# Substitutions in a minibinder against a bacterial crystallin-domain protein

The surface covered by the binder consisted mostly of beta strands and their adjoining loops. It presented valine, leucine and isoleucine side chains, interspersed with arginines and serines. It belonged to a bacterial beta/gamma crystallin 'Greek key' domain-containing protein.

Target sequence: MKSKTTAFAIGAALALGIGANANAGTHTMFPVTINDPAMFADGDVSFVHNTPDVVQILYCESQGTSARCVARNLGLLVRSCSTANPAHLAAIHSIGTDSYVRFSWNAAGQCTLVIVRNGSLTVPKA

Starting binder, 72 residues: DKSYLKKAKVEPGNQTDVDASVDILPWVMERDPEVFRVFLKLLVAYLDKSDNAAFRAQAAELRAKYGAALAQ

The binder met this surface with its first three helices and the loops between them. Nothing was measured in the laboratory: all structures and effects on binding were predictions from a model. Each step altered the current lead, meaning the best design up to that point, and was judged against it.

## Step 1: F39L

F39L, in the binder's third helix, was predicted to be neutral. The phenylalanine had rested against target R72, L76 and V78, whereas leucine reached only L76. Binder V28, R31 and V35 settled against target V54 while several other contacts lapsed, a rearrangement that may have offset the missing ring. The starting design remained the current lead.

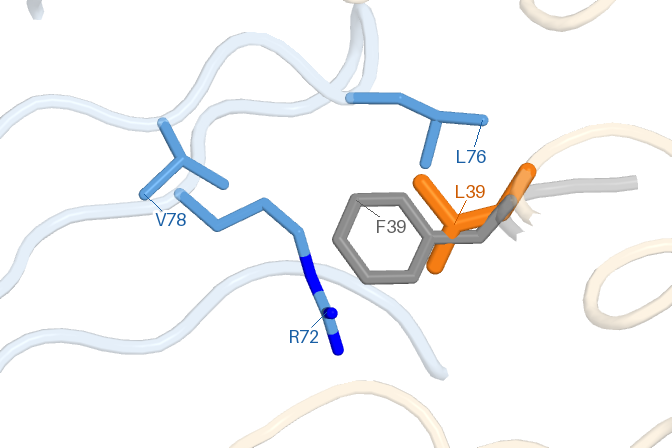
F39L beside target R72, L76 and V78, with the old side chain in gray, the new one in orange and target residues in blue. These views use one predicted model apiece and draw its polar contacts as dashes; the description keeps to bonds found in a majority of the models.

## Step 2: I24A

With I24A in the second helix, the design ranked far worse and was dropped. Isoleucine had filled the space between target I57, Y59 and R72, but alanine only grazed R72. New contacts appeared elsewhere, yet they apparently could not replace the nonpolar surface buried by the larger side chain.

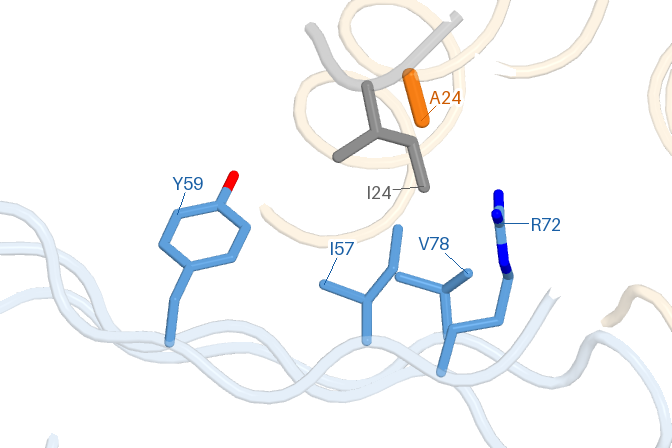
I24A among target I57, Y59, R72 and V78.

## Step 3: Q58R

Q58R, in the fourth helix, was predicted to be beneficial and entered the current lead. Neither glutamine nor arginine made lasting contact with the target. Binder K9 gained a backbone-to-backbone hydrogen bond with target L77, but the contacts did not explain how a substitution away from the interface helped.

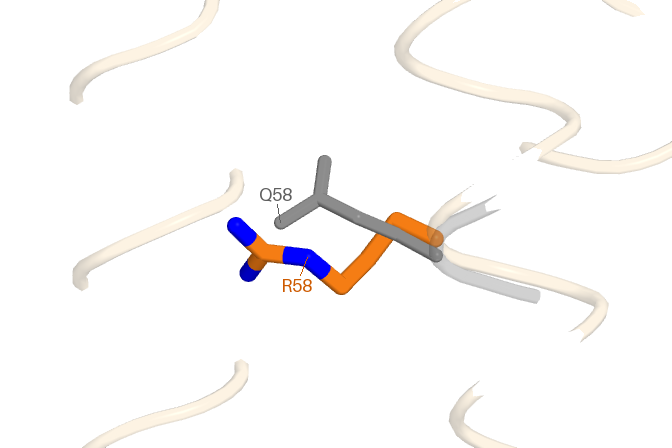
Q58R, with no target residue near enough to be shown.

## Step 4: D19Y and I24V

Together, D19Y and I24V in the second helix made predicted binding much weaker, and neither was kept. Tyrosine leaned on target R68, which aspartate had only brushed. Valine held on to target I57 but lost Y59 and R72. That loss echoed I24A, although removing a negative charge near R68 could also have contributed.

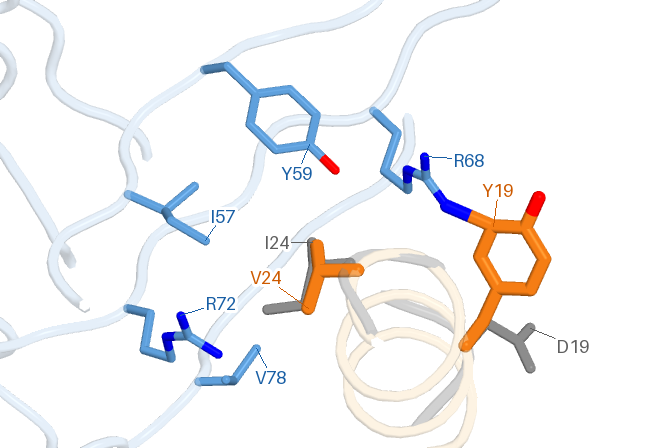
D19Y and I24V with target I57, Y59, R68, R72 and V78.

## Step 5: V35Q

V35Q, in the third helix, ranked better and joined Q58R in the current lead. Valine had simply lain against target V55. Glutamine kept that contact, reached target L76, and formed hydrogen bonds with target R72 and the backbone of V54.

Glutamine carries an amide on a short nonpolar stem, so it can lie along hydrophobic groups and still reach polar partners. This probably outweighed the contacts lost between binder Y4 and target D53 and L74, and between binder I24 and target R72.

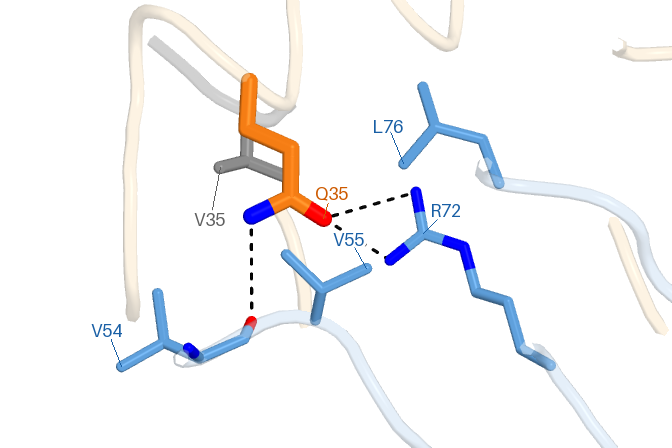
V35Q next to target V54, V55, R72 and L76.

## Step 6: Q35Y

Q35Y was predicted to be severely damaging, so glutamine stayed. The model could not place this variant on the target reliably, leaving its contacts unknown. Plausibly, a rigid ring could not reproduce the amide's hydrogen bonds to target V54 and R72.

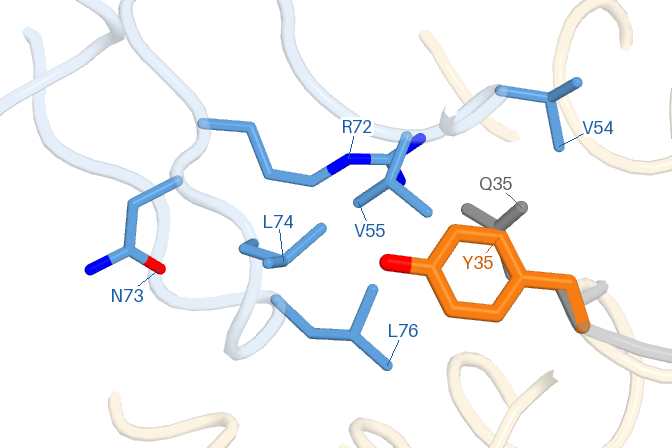
Q35Y with target V54, V55, R72, N73, L74 and L76.

## Step 7: F39L

F39L, now made in a binder carrying Q35 and R58, ranked far worse and was discarded. Leucine again kept target L76 while giving up R72 and V78. This time no compensating contacts appeared, and binder Q35 lost touch with target V55.

A substitution that had been neutral in one background was thus costly in another. Binder positions 35 and 39 lay about a helical turn apart and shared target partners, so the ring may have helped to seat the glutamine.

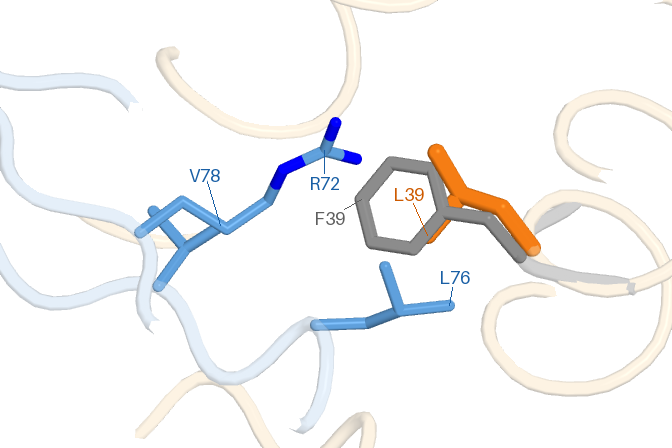
F39L facing target R72, L76 and V78.

## Step 8: P12D and Q35W

Pairing P12D, in the binder's first loop, with Q35W was computed to be highly unfavorable, and both were rejected. Proline had only skimmed target R79, while glutamine had hydrogen-bonded to target V54 and R72. The variant's placement was too uncertain to interpret. Tryptophan was a reasonable suspect after Q35Y, but its effect could not be separated from the loop change.

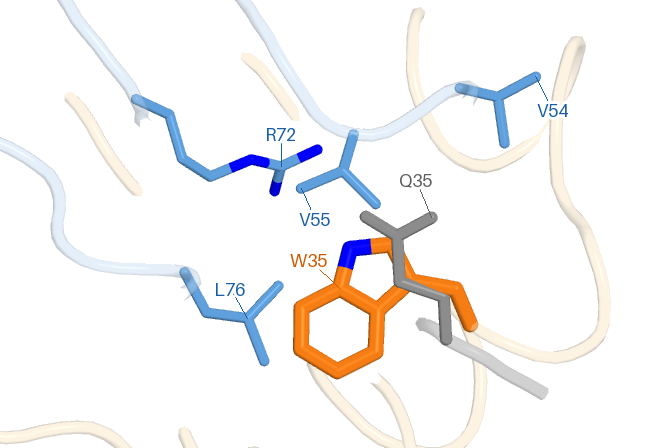
Q35W near target V54, V55, R72 and L76.

## Step 9: P12T and A20H

Predicted binding was far weaker with P12T and A20H, leaving the current lead unchanged. Binder A20, in the second helix, had sat against target V70, and P12 had been at the fringe of target R79. No dependable model of the new complex emerged. Histidine may have been too bulky for a space suited to a methyl group, or the loop may have needed its proline.

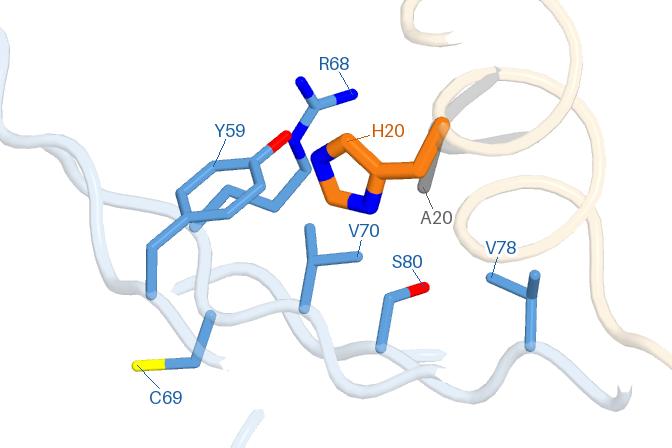
A20H, with the variant overlaid on the earlier design's pose, amid target Y59, R68, V70, V78 and S80.

## Step 10: F39Y

F39Y was predicted to be tolerated, ranking about level with the current lead, which kept phenylalanine. Tyrosine preserved the contacts with target R72 and L76, though not V78. Binder K9 gained a salt bridge to target D36 and a contact with L77, and binder I24 regained target R72. Set beside step 7, this suggested that an aromatic ring reaching R72 mattered in this background.

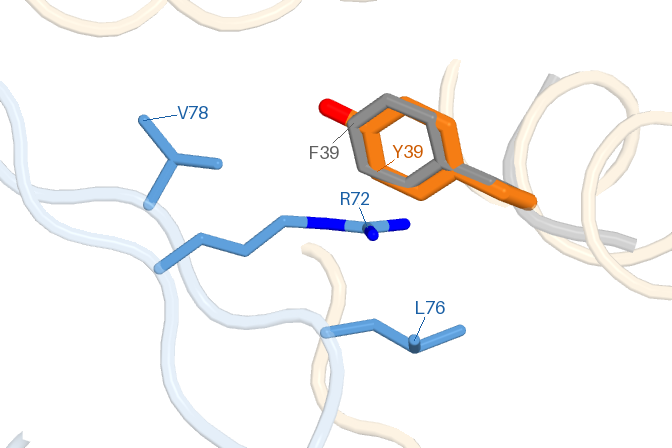
F39Y alongside target R72, L76 and V78.

## Step 11: P12G and D19E

The combination of P12G and D19E was predicted to be strongly deleterious and was not retained. Before and after, position 12 made only glancing contact with target R79, as did position 19 with target R68. However, binder D17 lost its salt bridge to R79, and binder V10 left target L76. Exchanging rigid proline for flexible glycine may have loosened the loop, though D19E could have shared the blame.

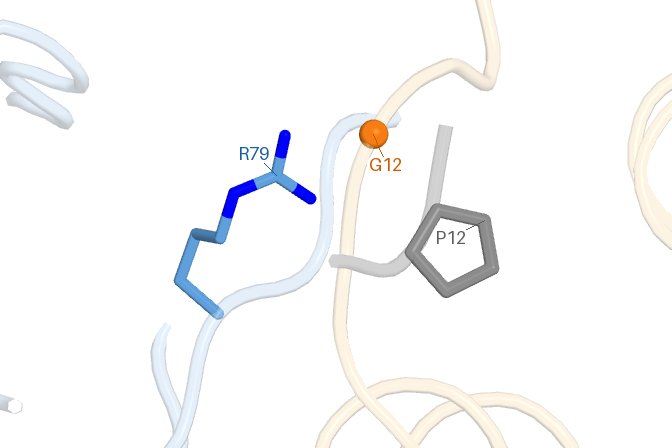
P12G near target R79, with the old binder superimposed on the new pose.

## Step 12: G13A and T16N

G13A in the first loop and T16N in the second helix were together predicted to be advantageous, and both passed into the current lead. Alanine, like glycine, scarcely met target R79. Threonine had rested against target R68, S80 and C81. Asparagine kept the C81 contact and a backbone hydrogen bond to S80, while adding hydrogen bonds to target R68, S80 and S82.

Elsewhere, binder N14 bonded to the backbone of target A107, and binder I24 picked up target Y59. An amide both donates and accepts hydrogen bonds, which seemed to suit this polar patch, but alanine may also have helped by stiffening the loop.

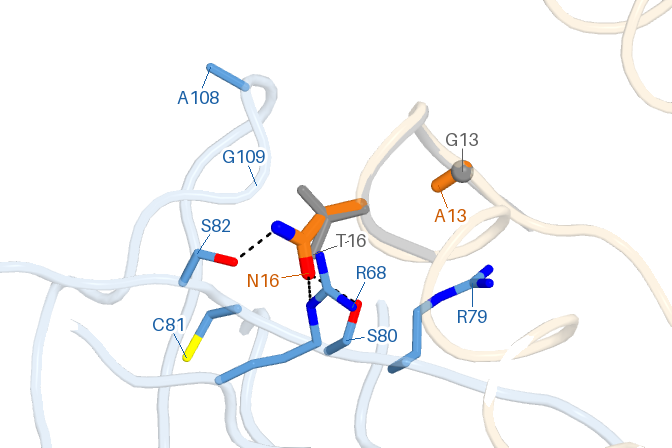
G13A and T16N with target R68, R79, S80, C81 and S82.

## Step 13: Q35F

Q35F ranked far worse and was set aside. Phenylalanine lay against target V55, R72 and L76, but could not make glutamine's hydrogen bonds. Binder N14, N16 and W27 also lost contacts with target A107, C81 and I57, respectively. As with the other aromatic residues tried here, bulk appeared to be a poor exchange for the amide.

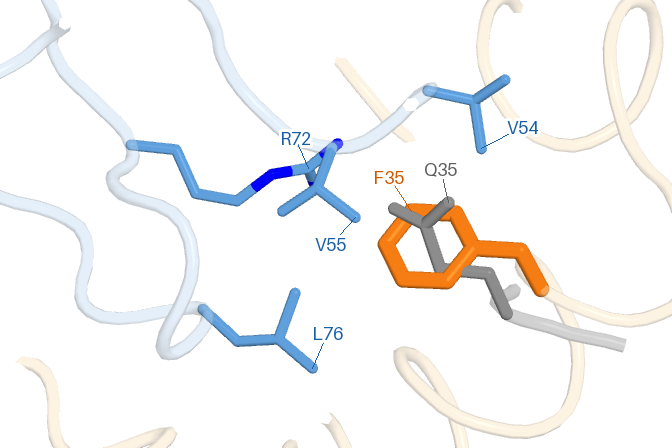
Q35F against target V54, V55, R72 and L76.

## Step 14: V10I

V10I, in the first loop, was computed to be unfavorable, and valine was retained. Both side chains touched target L76, and nothing changed elsewhere, so the contacts offered no explanation.

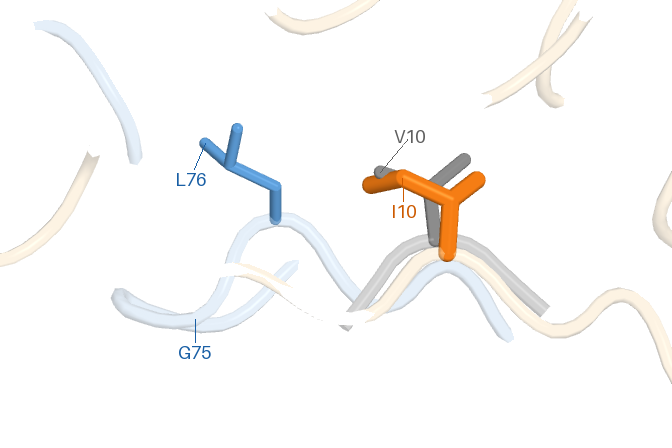
V10I beside target G75 and L76.

## Step 15: D17N

D17N, in the second helix, weakened predicted binding and was not adopted. Asparagine kept the hydrogen bonds to target S80 and still lay along R79, but the salt bridge to that arginine disappeared. Binder V10, N14 and N16 lost contacts too. Because the two side chains are nearly alike in shape, the missing negative charge was the likeliest cause.

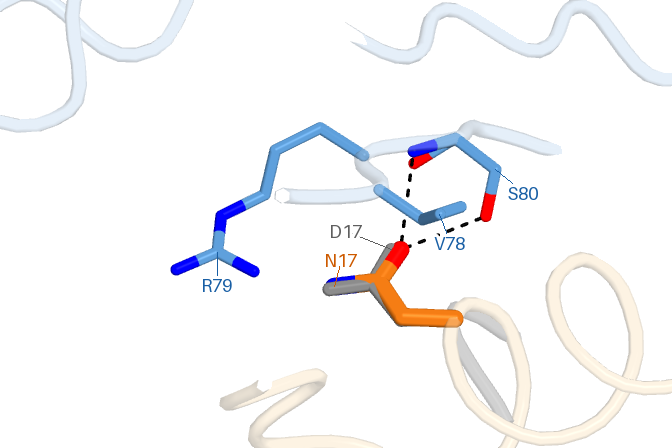
D17N with target V78, R79 and S80.

## Step 16: E11P

The first-loop substitution E11P ranked worse and was dropped. Its backbone hydrogen bond to target R79 survived, but the one between binder K9 and target G75 did not. Binder N14 also traded its bond to target A107 for contact with A108. Proline restricts backbone angles and may have distorted the loop's fit along the target strand.

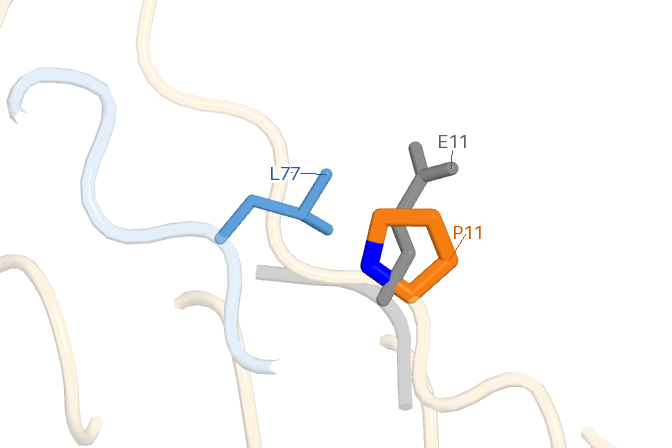
E11P next to target L77.

## Step 17: E11D

E11D was predicted to be deleterious, so glutamate remained. Aspartate kept the backbone hydrogen bond to target R79 and added a salt bridge to it. Binder N14 and R31 also gained contacts, while binder V10 lost target L76. The shorter side chain may have drawn the loop out of position, and an additional salt bridge evidently did not guarantee a better ranking.

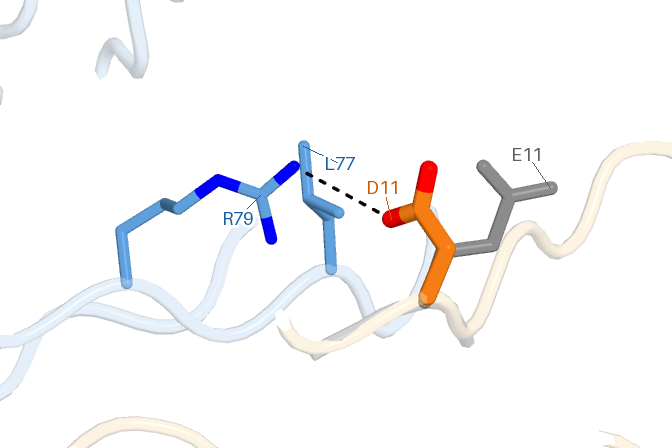
E11D near target L77 and R79.

## Step 18: A13T and A53P

With A13T in the first loop and A53P in the fourth helix, the design ranked worse, and neither was carried forward. Position 13 still only brushed target R79, and position 53 stayed off the interface. Binder N14 gained target A108, while binder V10 lost target L76. Proline could have disturbed its helix, or branched threonine the loop, but the pairing left the cause open.

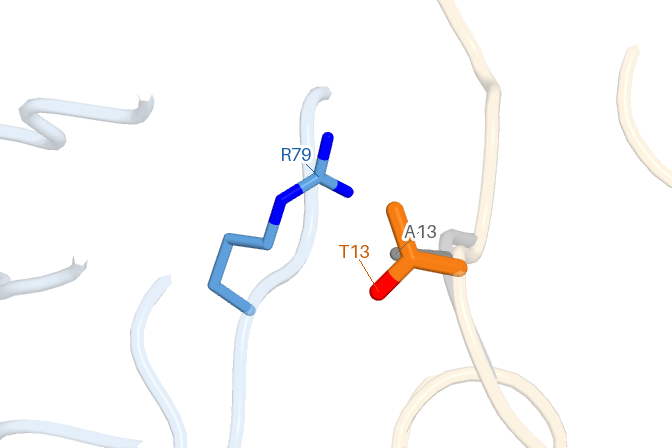
A13T beside target R79.

## Step 19: N16Y

Predicted binding was weaker after N16Y, and asparagine was kept. Tyrosine retained the backbone hydrogen bond to target S80 and leaned on S82, but gave up the side-chain bonds to R68, S80 and S82. Other contacts shifted in both directions across the interface. This single substitution supported the inference that the amide at position 16 was useful in its own right.

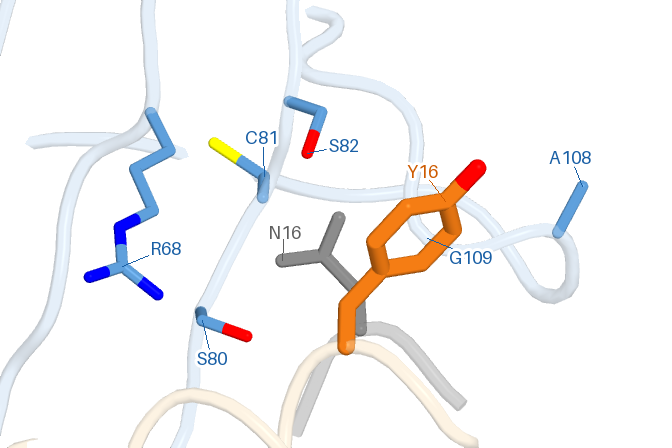
N16Y among target R68, S80, C81 and S82.

## The final design

The best design overall came from step 12 and carried G13A, T16N, V35Q and Q58R. It ranked far better than the start, and its interface was predicted with confidence.

Final binder: DKSYLKKAKVEPANQNDVDASVDILPWVMERDPEQFRVFLKLLVAYLDKSDNAAFRARAAELRAKYGAALAQ

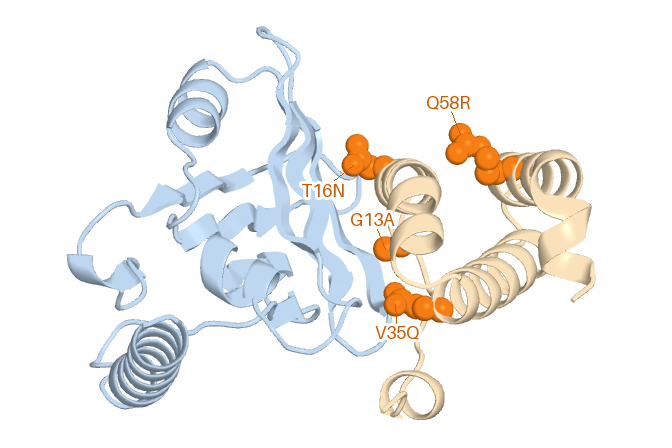
The whole final complex, with the target in pale blue, the binder in pale orange and the side chains that differ from the start as orange spheres.

## What this target wants from a binder

The predictions favored a nonpolar center bordered by well-placed polar groups. At binder position 24, isoleucine covered target I57 and Y59, and both variants with a smaller residue there ranked far worse. At position 39, phenylalanine or tyrosine reached target R72 and L76, whereas leucine was tolerated only in the starting background. Binder A20 and W27 added contacts with target V70 and I57.

Among the polar positions, the model preferred glutamine at 35 for target R72 and the V54 backbone, asparagine at 16 for target R68, S80 and S82, and a negatively charged aspartate at 17 for target R79. The first loop supplied backbone hydrogen bonds through binder K9 and E11, and fared best with V10, E11 and P12 intact, although P12 was never changed alone. Arginine at binder position 58 was favored without an evident structural reason.

The predictions argued against aromatic residues at binder position 35, tyrosine at 16, shrinking 24 and neutralizing 17. Less certainly, because they were tried only in pairs, they also argued against a bulky residue at 20 and proline at 53.